The starting design was an antibody Fv directed at a bacterial four-helix bundle protein, and it could not be placed on that target with any confidence. All structures and binding effects described here were computed, and however reasonable they look, none was measured.

Target sequence: MGIECFEQLDVWQESHQLVLLVYRDTGALPMDEKLGLVSQMRRSAVSVPANIAEGFKRRGTADKIRFYNIAQASLEELRYYFILCRDLEYGIAYDSSVEKAERVGKMLNALIKSIERSL

Starting design: VH: QVQLVESGGGVVRPGRSLRLSCAASGFSFSDQFMNWVRQAPGKGLEWVAYISDGGDYIYYRDSVKGRFTISRDDSKNTLYLQMNSLRTEDTAVYYCARQDHVPFDSSFYVYIIEVWGLGTTVTVSS VL: DIVMTQSPLSLSVTPGEPASISCRSSQSLVDDDGNNFLDWYLQKPGHSPQLLIYLASNRVSGVPDRFSGSGSGTEYTLKISRVEAEDVGVYYCMQDEQNPKTFGQGTKLEIK

Folding the sequences together gives this model.
């Protein structure tokens, strides 16, 4: 009945693709950023699907919402890094990155809202 | 095997109290919302109350608010309904029912009341 | 409270013929995302209710495909394409868009 694992969630699948995009784009950032912006961007990007997977497995409605909200916060942090990369002229695929982040954000909001309606 | 068994029904005079119990087995009781639904003789279904997983959210229909208290003891896998100041209009079969919150269709959670007990009869008469 | 009104309240059907039950709500059951928070239940004689349809049109696993649900907003319909003897009982719609959850009055289905 329904979804049995986090891989089946559309929001997880889209956020995983966003992670892959971030790893590709950060591979071309200046060497000086390897321990700086590259590290920060990859960490915030991975945190999105990681917290979605954890929220899926957590028992209890409040815990699920808490982890999905952490995913939201990580996504917003990542969106800031896209803006920073654009303004520093680092040459990332800004428009497609922001578009995918917005899609993930809408899906995550819908998932959380569906849980909150039961409260 | 998933099972809900209600008990504690009986015949009482108006103004008295009863405590209903619902024993749950075959599933993780602490993870589920639980509901009480009643059915007066020859009448339709009427939702009474629910309690969330963990017990933080509780809602009552207006006609029982202040008189009925829903509670749960997760260590005993048991749902309760304390019914005070009973009235003749509270006469009904009382069902406990499990509400599941499961992911649906890849996109959002669905709220299903799918597992029902057999009911226990409460009669309030002079 | 959202009032749920079913029609008809009683229905007598020849086996193999279709049946249709309507449910009207006093307020829209559609949430911000377009979901219709309307469920259908069957209570067979002497039994507890069983869920048939959720979110207006989604059949529960194990429910025969002759049952279908449709509708949006304030008007919903449960259809049985070919009524069988096992379909006898009382059908209820229920809204879960807002608390308190409320049921329709029920529609008793009988075989002629």
């Amino acid at each position: 009945m329904g979804i049995e694992c986090f891989e089946q969630l559309d929001v997880w699948q889209e956020s995983h693709q966003l992670v892959l995009l971030v790893y590709r784009d950060t591979g071309a950032l200046p060497m000086d950023e390897k321990l700086g912006l590259v590290s920060q961007m990859r960490r915030s990007a991975v945190s999105v699907p990681a917290n979605i997977a954890e929220g899926f497995k957590r028992r209890g409605t409040a815990d699920k919402i808490r982890f999905y909200n952490i995913a939201q916060a990580s996504l917003e942090e990542l969106r800031y890094y896209f803006i920073l990369c654009r303004d520093l002229e680092y040459g990332i695929a800004y428009d497609s990155s922001v578009e995918k982040a917005e899609r993930v954000g809408k899906m995550l909001n819908a998932l959380i809202k569906s849980i909150e309606r039961s409260l | 095997q998933v099972q809900l068994v209600e008990s504690g029904g009986g015949v009482v005079r108006p103004g008295r109290s009863l405590r209903l119990s619902c024993a749950a087995s075959g599933f993780s009781f602490s993870d589920q919302f639980m509901n009480w639904v009643r059915q007066a003789p020859g009448k339709g279904l009427e939702w009474v109350a629910y309690i969330s997983d963990g017990g933080d959210y509780i809602y009552y229909r207006d006609s029982v608010k202040g008189r009925f208290t829903i509670s749960r003891d997760d260590s005993k896998n048991t749902l309760y309904l304390q019914m005070n100041s009973l009235r003749t209009e509270d006469t009904a079969v009382y069902y406990c029912a499990r509400q599941d919150h499961v992911p649906f269709d890849s996109s959002f959670y669905v709220y299903i009341i799918e597992v029902w007990g057999l009911g226990t009869t409460v009669t309030v008469s002079s | 409270d959202i009032v749920m009104t079913q029609s008809p309240l009683s229905l007598s059907v020849t086996p193999g013929e279709p049946a249709s039950i309507s449910c009207r709500s006093s307020q829209s059951l559609v949430d911000d995302d377009g979901n219709n928070f309307l469920d259908w239940y069957l209570q067979k004689p002497g039994h507890s209710p069983q869920l048939l349809i959720y979110l207006a049109s989604n059949r529960v696993s194990g429910v025969p495909d002759r049952f279908s649900g449709s509708g949006s907003g304030t008007e919903y319909t449960l259809k049985i394409s070919r009524v069988e003897a096992e379909d006898v009982g009382v059908y209820y719609c229920m809204q879960d868009e807002q608390n308190p959850k409320t049921f329709g009055q029920g529609t008793k289905l009988e075989i002629k």

Binder residues are marked HC (heavy chain) or LC (light chain). Numbering runs sequentially along each chain and follows no antibody convention.

## Round 1: HC Y111A

HC Tyr111 in CDR-H3, whose contacts were unknown for lack of a reliable pose, was replaced by alanine. The variant was far superior by the score and became the incumbent. HC Ala111 only grazed target Ser118, so the benefit probably came from removing a ring that obstructed the loop's approach to the helix.

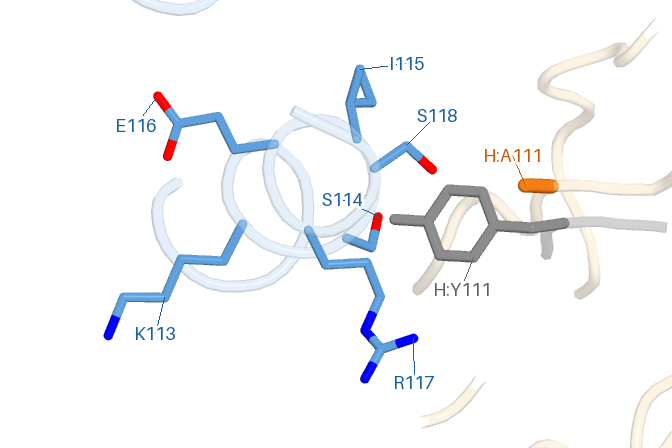
HC Y111A beside target Lys113 to Ser118, with the old side chain in gray, the new one in orange and target residues in blue. Throughout, dashed lines are the polar contacts of just the one model drawn; the text follows the consensus of the predictions, so the two can differ.

## Round 2: HC D53T

In CDR-H2, HC Asp53 lay against target Gly60 and Thr61 and hydrogen-bonded to both the backbone and side chain of Thr61. Threonine was predicted to be strongly deleterious, and the incumbent stayed. The variant had no dependable pose, suggesting that a branched, neutral residue could not reproduce the carboxylate's anchoring role.

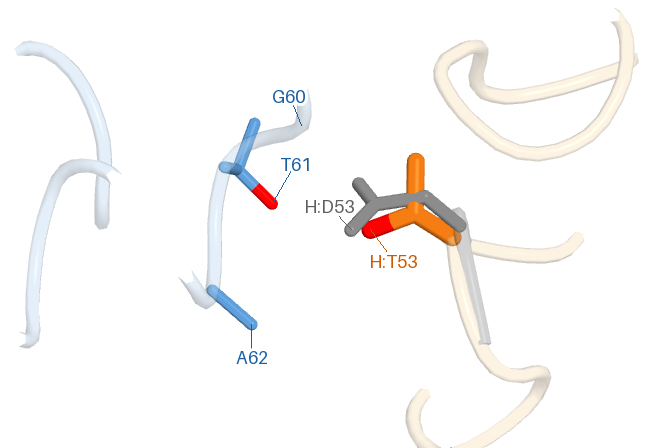
HC D53T, overlaid on the incumbent's pose, with target Gly60, Thr61 and Ala62.

## Round 3: HC S106P

Proline replaced HC Ser106 in CDR-H3, which held target Asp10 through a side-chain hydrogen bond and another between the backbones. The change was expected to hurt considerably and was dropped. Proline rested on Asp10 and kept the backbone bond, but the hydroxyl bond vanished, as did the bond from HC Ser107. Leaving this acidic residue short of polar partners was a likely cost.

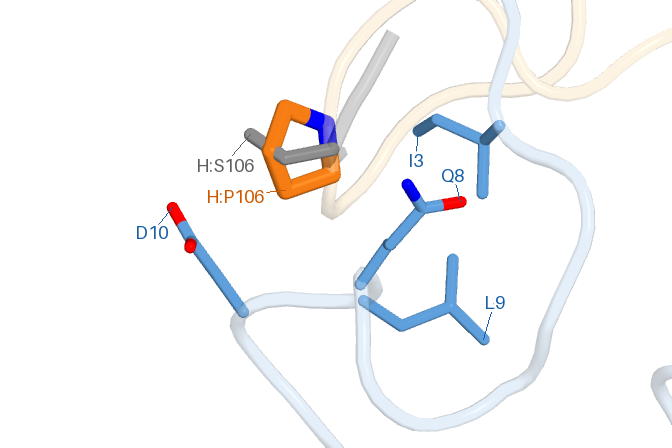
HC S106P with target Ile3, Gln8, Leu9 and Asp10.

## Round 4: HC H101L

HC His101 in CDR-H3 contacted target Thr61 and Ser118, hydrogen-bonding to the latter. Leucine was predicted to be beneficial and joined Y111A in the incumbent. It packed against target Ile115, a nonpolar pairing that may explain the gain. Elsewhere, LC Asp31 formed a salt bridge with target Arg117, while hydrogen bonds from HC Tyr50 to the Ser118 backbone and from the LC Asp96 and Glu97 backbones to Arg117 were lost.

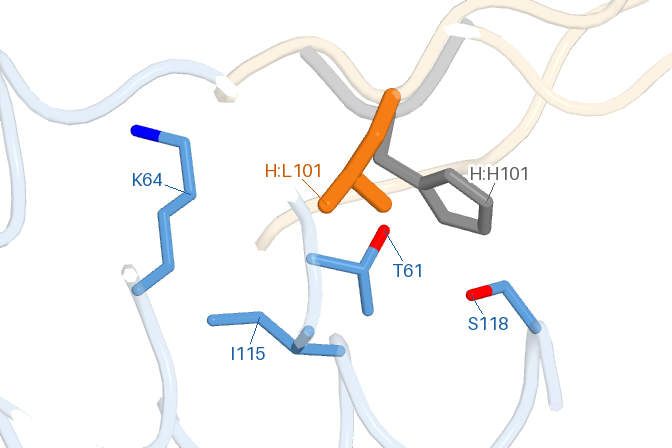
HC H101L among target Thr61, Lys64, Ile115 and Ser118.

## Round 5: HC Y109F

HC Tyr109 in CDR-H3 nestled against target Lys64, Tyr68, Leu111 and Ile115. It hydrogen-bonded to Lys64 and Tyr68 and, through its backbone, to target Ser114. Phenylalanine was inferior by the score and was not kept. Most packing survived and the ring now met target Phe56, but the Lys64 bond and all contact with Tyr68 disappeared. The hydroxyl therefore seemed to contribute something that packing could not replace.

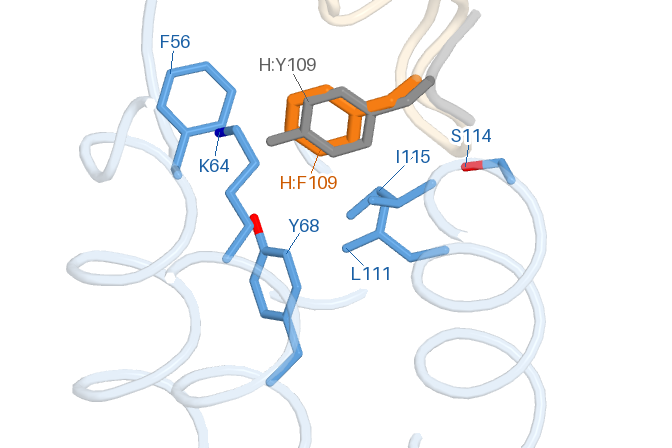
HC Y109F with target Phe56, Lys64, Tyr68, Leu111, Ser114 and Ile115.

## Round 6: HC D53H

Histidine took the place of HC Asp53, the partner of target Gly60 and Thr61. The replacement was predicted to be damaging, so aspartate remained. Histidine still touched and hydrogen-bonded to Thr61, but it lost the bond to that residue's backbone and the Gly60 contact. The larger ring probably fitted poorly where the target's loop entered a helix.

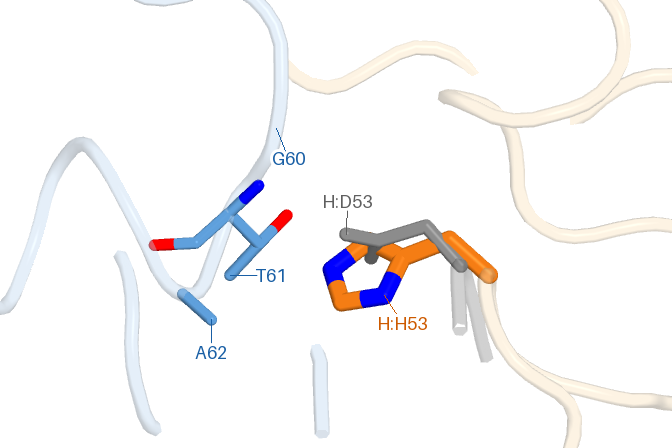
HC D53H next to target Gly60, Thr61 and Ala62.

## Round 7: HC D105Y

HC Asp105 in CDR-H3, which only brushed target Ile3 and Leu9, was changed to tyrosine. By the score, the variant was far inferior, and it was discarded. Tyrosine made similarly faint contact with target Met1 and Ile3. The contacts did not explain so large a penalty.

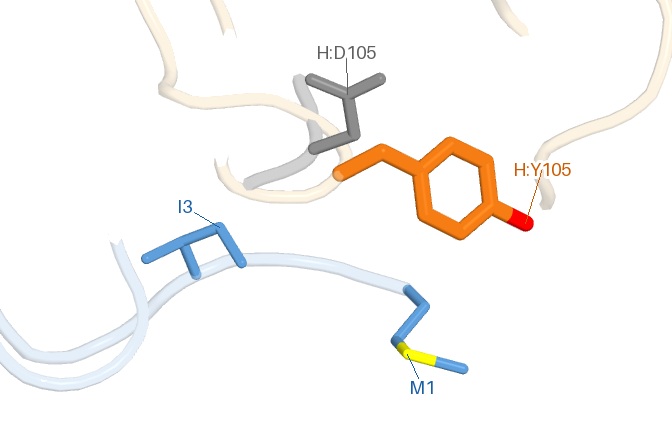
HC D105Y near target Met1 and Ile3.

## Round 8: HC S106R

Arginine replaced HC Ser106, which was hydrogen-bonded to target Asp10. The effect was predicted to be neutral, leaving the incumbent unchanged. Arginine kept the backbone pairing, formed a salt bridge with Asp10, packed along target Ile3, Gln8 and Asp10, and hydrogen-bonded to target Gln13 and the Gln8 backbone. Loss of the HC Ser107 bond to Asp10, or the cost of ordering a long side chain, may have offset these additions.

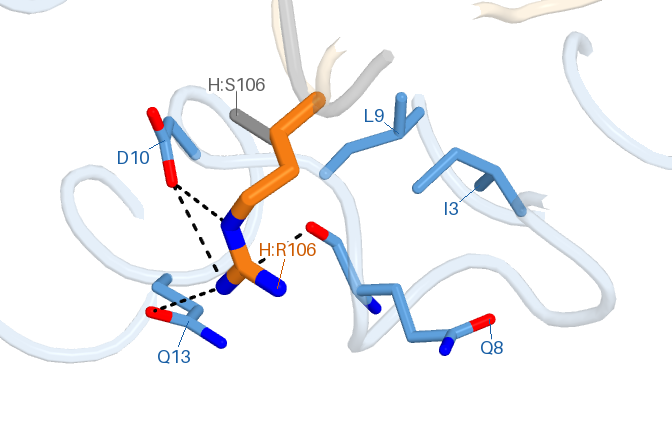
HC S106R with target Ile3, Gln8, Leu9, Asp10 and Gln13.

## Round 9: HC D53L

HC Asp53, with its hydrogen bonds to target Thr61, was exchanged for leucine. This was expected to hurt greatly and was not carried forward. Leucine merely leaned on Thr61, and its inability to form side-chain hydrogen bonds was the likely problem. Salt bridges from LC Asp31 to target Arg117 and from LC Asp32 to target Lys113 also broke, although HC Tyr50 and LC Glu97 regained their earlier bonds.

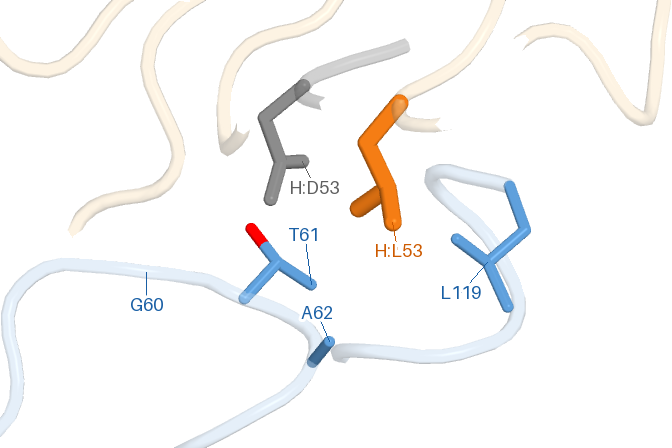
HC D53L with target Gly60, Thr61, Ala62 and Leu119.

## Round 10: HC D105L

Leucine was placed at HC Asp105, on the fringe of target Ile3 and Leu9. It was predicted to be deleterious, and the incumbent stood. Leucine scarcely reached target Asp10. Neighbouring HC Ser106 traded its bond to the Asp10 side chain for one to the target Gln8 backbone, and LC Glu97 regained its bond to target Arg117. With tyrosine also disfavoured, aspartate may have mattered indirectly, through loop shape or solvation.

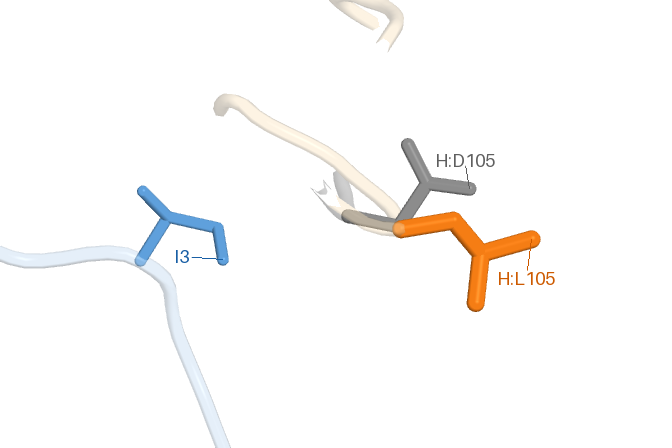
HC D105L near target Ile3.

## Round 11: HC S106T

HC Ser106, paired with target Asp10 through backbone and side chain, became threonine. The replacement was predicted to be tolerated without real gain, so serine was retained. Both hydrogen bonds persisted, suggesting that the hydroxyl did the same job and the added methyl group mattered little.

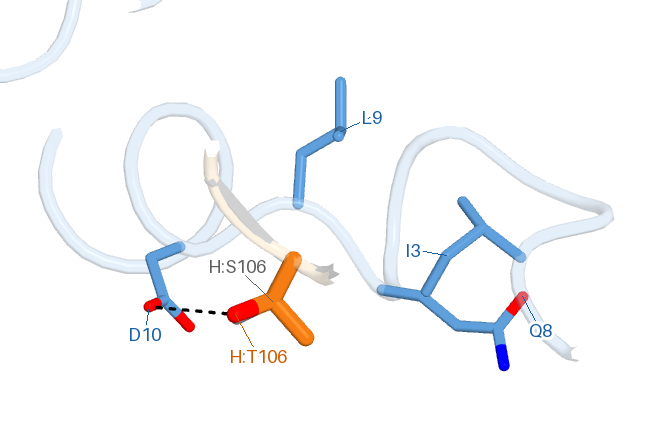
HC S106T alongside target Ile3, Gln8, Leu9 and Asp10.

## Round 12: HC D31Y

In CDR-H1, HC Asp31 rested against target Arg59. Tyrosine there was predicted to be severely damaging and was rejected. The ring lay on target Lys57 instead, and HC Val102 picked up target Met1. Meanwhile, HC Asp53 lost its packing against target Thr61, and HC Ser107 its bond to target Asp10. Exchanging a negative charge near arginine for a bulky ring may have shifted several loops.

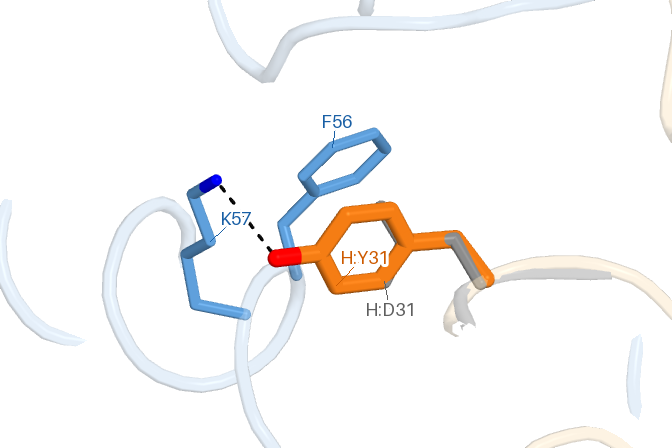
HC D31Y, with the earlier binder overlaid on the new pose, beside target Phe56 and Lys57.

## Round 13: HC P103E

Glutamate replaced HC Pro103, a CDR-H3 residue seated on target Ile3 and Phe56. The result was much inferior by the score, and proline stayed. Glutamate touched the same residues, so the contacts alone gave no reason. A charge on this hydrophobic patch, or a less rigid loop, could have been responsible.

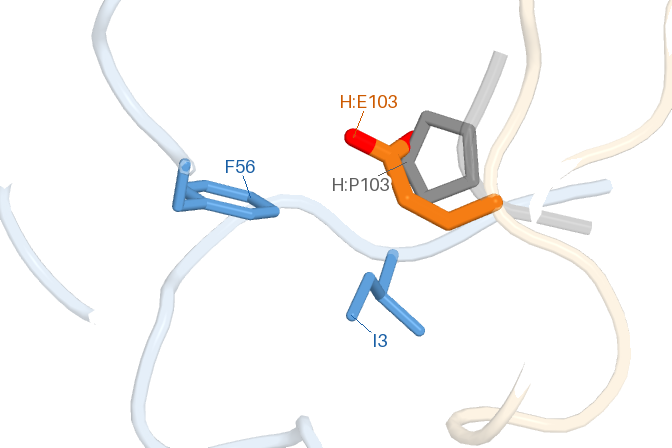
HC P103E with target Ile3 and Phe56.

## Round 14: HC F33L

HC Phe33 in CDR-H1 pressed against target Ser118 and Leu119. Leucine was expected to help, and this variant became the incumbent. HC Leu33 only skimmed target Thr61, Ser118 and Leu119, but HC Tyr59 now packed against Leu119 and hydrogen-bonded to its backbone. HC Tyr50 moved its bond from the backbone of Leu119 to that of Ser118, and LC Asp32 lost its salt bridge with target Lys113. The smaller side chain probably let the target's C-terminal end settle against CDR-H2.

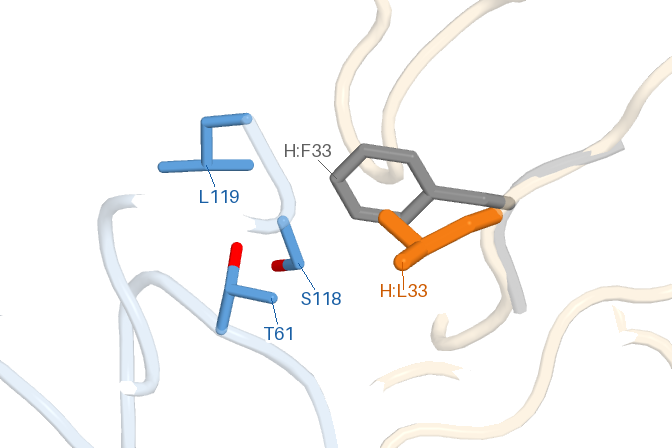
HC F33L with target Thr61, Ser118 and Leu119.

## Round 15: HC D53N

HC Asp53, still engaging target Gly60 and Thr61, was replaced by its uncharged counterpart, asparagine. The change was predicted to be highly deleterious and was set aside. Asparagine kept a hydrogen bond to Thr61 but lost the backbone bond and the packing. New contacts of HC Phe108 with target Ala110 and HC Ile112 with target Met1 did not compensate. The similar shapes pointed to the carboxylate itself, a group well suited to exposed backbone amides at the start of a helix.

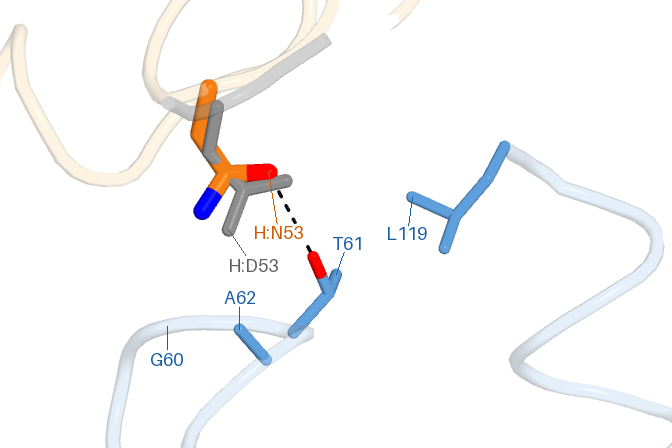
HC D53N beside target Gly60, Thr61, Ala62 and Leu119.

## Round 16: HC Y109N

Asparagine replaced HC Tyr109, which spanned target Lys64, Tyr68, Leu111 and Ile115. It was expected to hurt badly, and the incumbent was kept. Only packing against Ile115 and the backbone's bond to target Ser114 remained. HC Ser106 gained packing against target Leu9 and Asp10, while HC Ser107 lost its Asp10 bond. Losing both ring and hydroxyl plausibly explained a larger penalty than phenylalanine incurred.

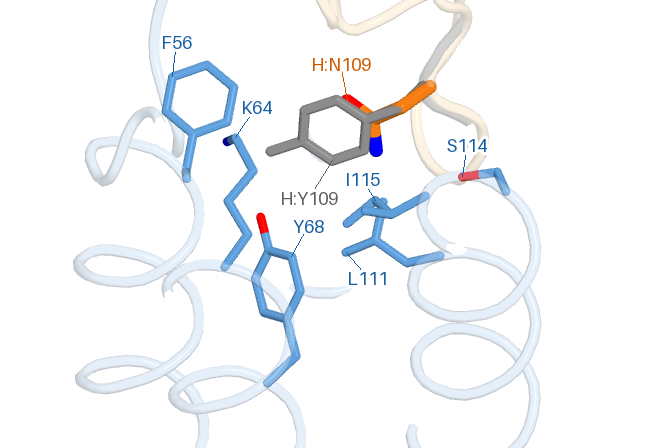
HC Y109N with target Phe56, Lys64, Tyr68, Leu111, Ser114 and Ile115.

## The best design and the target's preferences

The best design carried HC Y111A+H101L+F33L. It was far superior to the start by the score, and its interface was modelled with confidence.

Final design: VH: QVQLVESGGGVVRPGRSLRLSCAASGFSFSDQLMNWVRQAPGKGLEWVAYISDGGDYIYYRDSVKGRFTISRDDSKNTLYLQMNSLRTEDTAVYYCARQDLVPFDSSFYVAIIEVWGLGTTVTVSS VL: DIVMTQSPLSLSVTPGEPASISCRSSQSLVDDDGNNFLDWYLQKPGHSPQLLIYLASNRVSGVPDRFSGSGSGTEYTLKISRVEAEDVGVYYCMQDEQNPKTFGQGTKLEIK

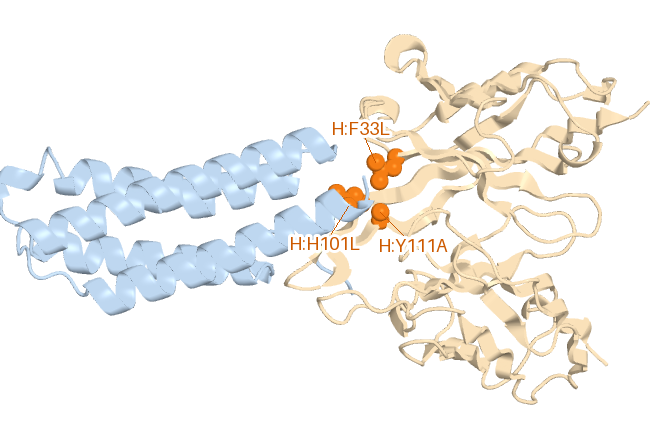
The whole final complex, with the target in pale blue, the binder in pale orange and the side chains changed by HC Y111A+H101L+F33L as orange spheres.

The heavy chain carried most of the modelled interface. The predictions favoured tyrosine at HC 109, with its ring against target Leu111 and Ile115 and its hydroxyl reaching target Lys64 and Tyr68. They also favoured aspartate at HC 53 for target Thr61, leucine at HC 101 for target Lys64 and Ile115, and proline at HC 103 for target Ile3 and Phe56. Target Asp10 appeared to need a side-chain hydrogen-bond donor at HC 106, where serine, threonine and arginine fared alike.

Near the target's C-terminal end, the predictions preferred the smaller HC Ala111 and Leu33 to aromatic rings. Around them, HC Tyr50, Tyr57 and Tyr59 engaged target Ser118 and Leu119, and HC Phe108 met target Ser114. LC Phe37 and the LC Asp96 and Glu97 backbones held target Arg117, although none of these supporting positions was varied.

The predictions argued against replacing HC Asp53 or Tyr109, even conservatively, and against proline at HC 106 or glutamate at HC 103. They also disfavoured exchanging HC Asp31 or Asp105 for larger, more hydrophobic residues, however modest the contacts of those aspartates appeared.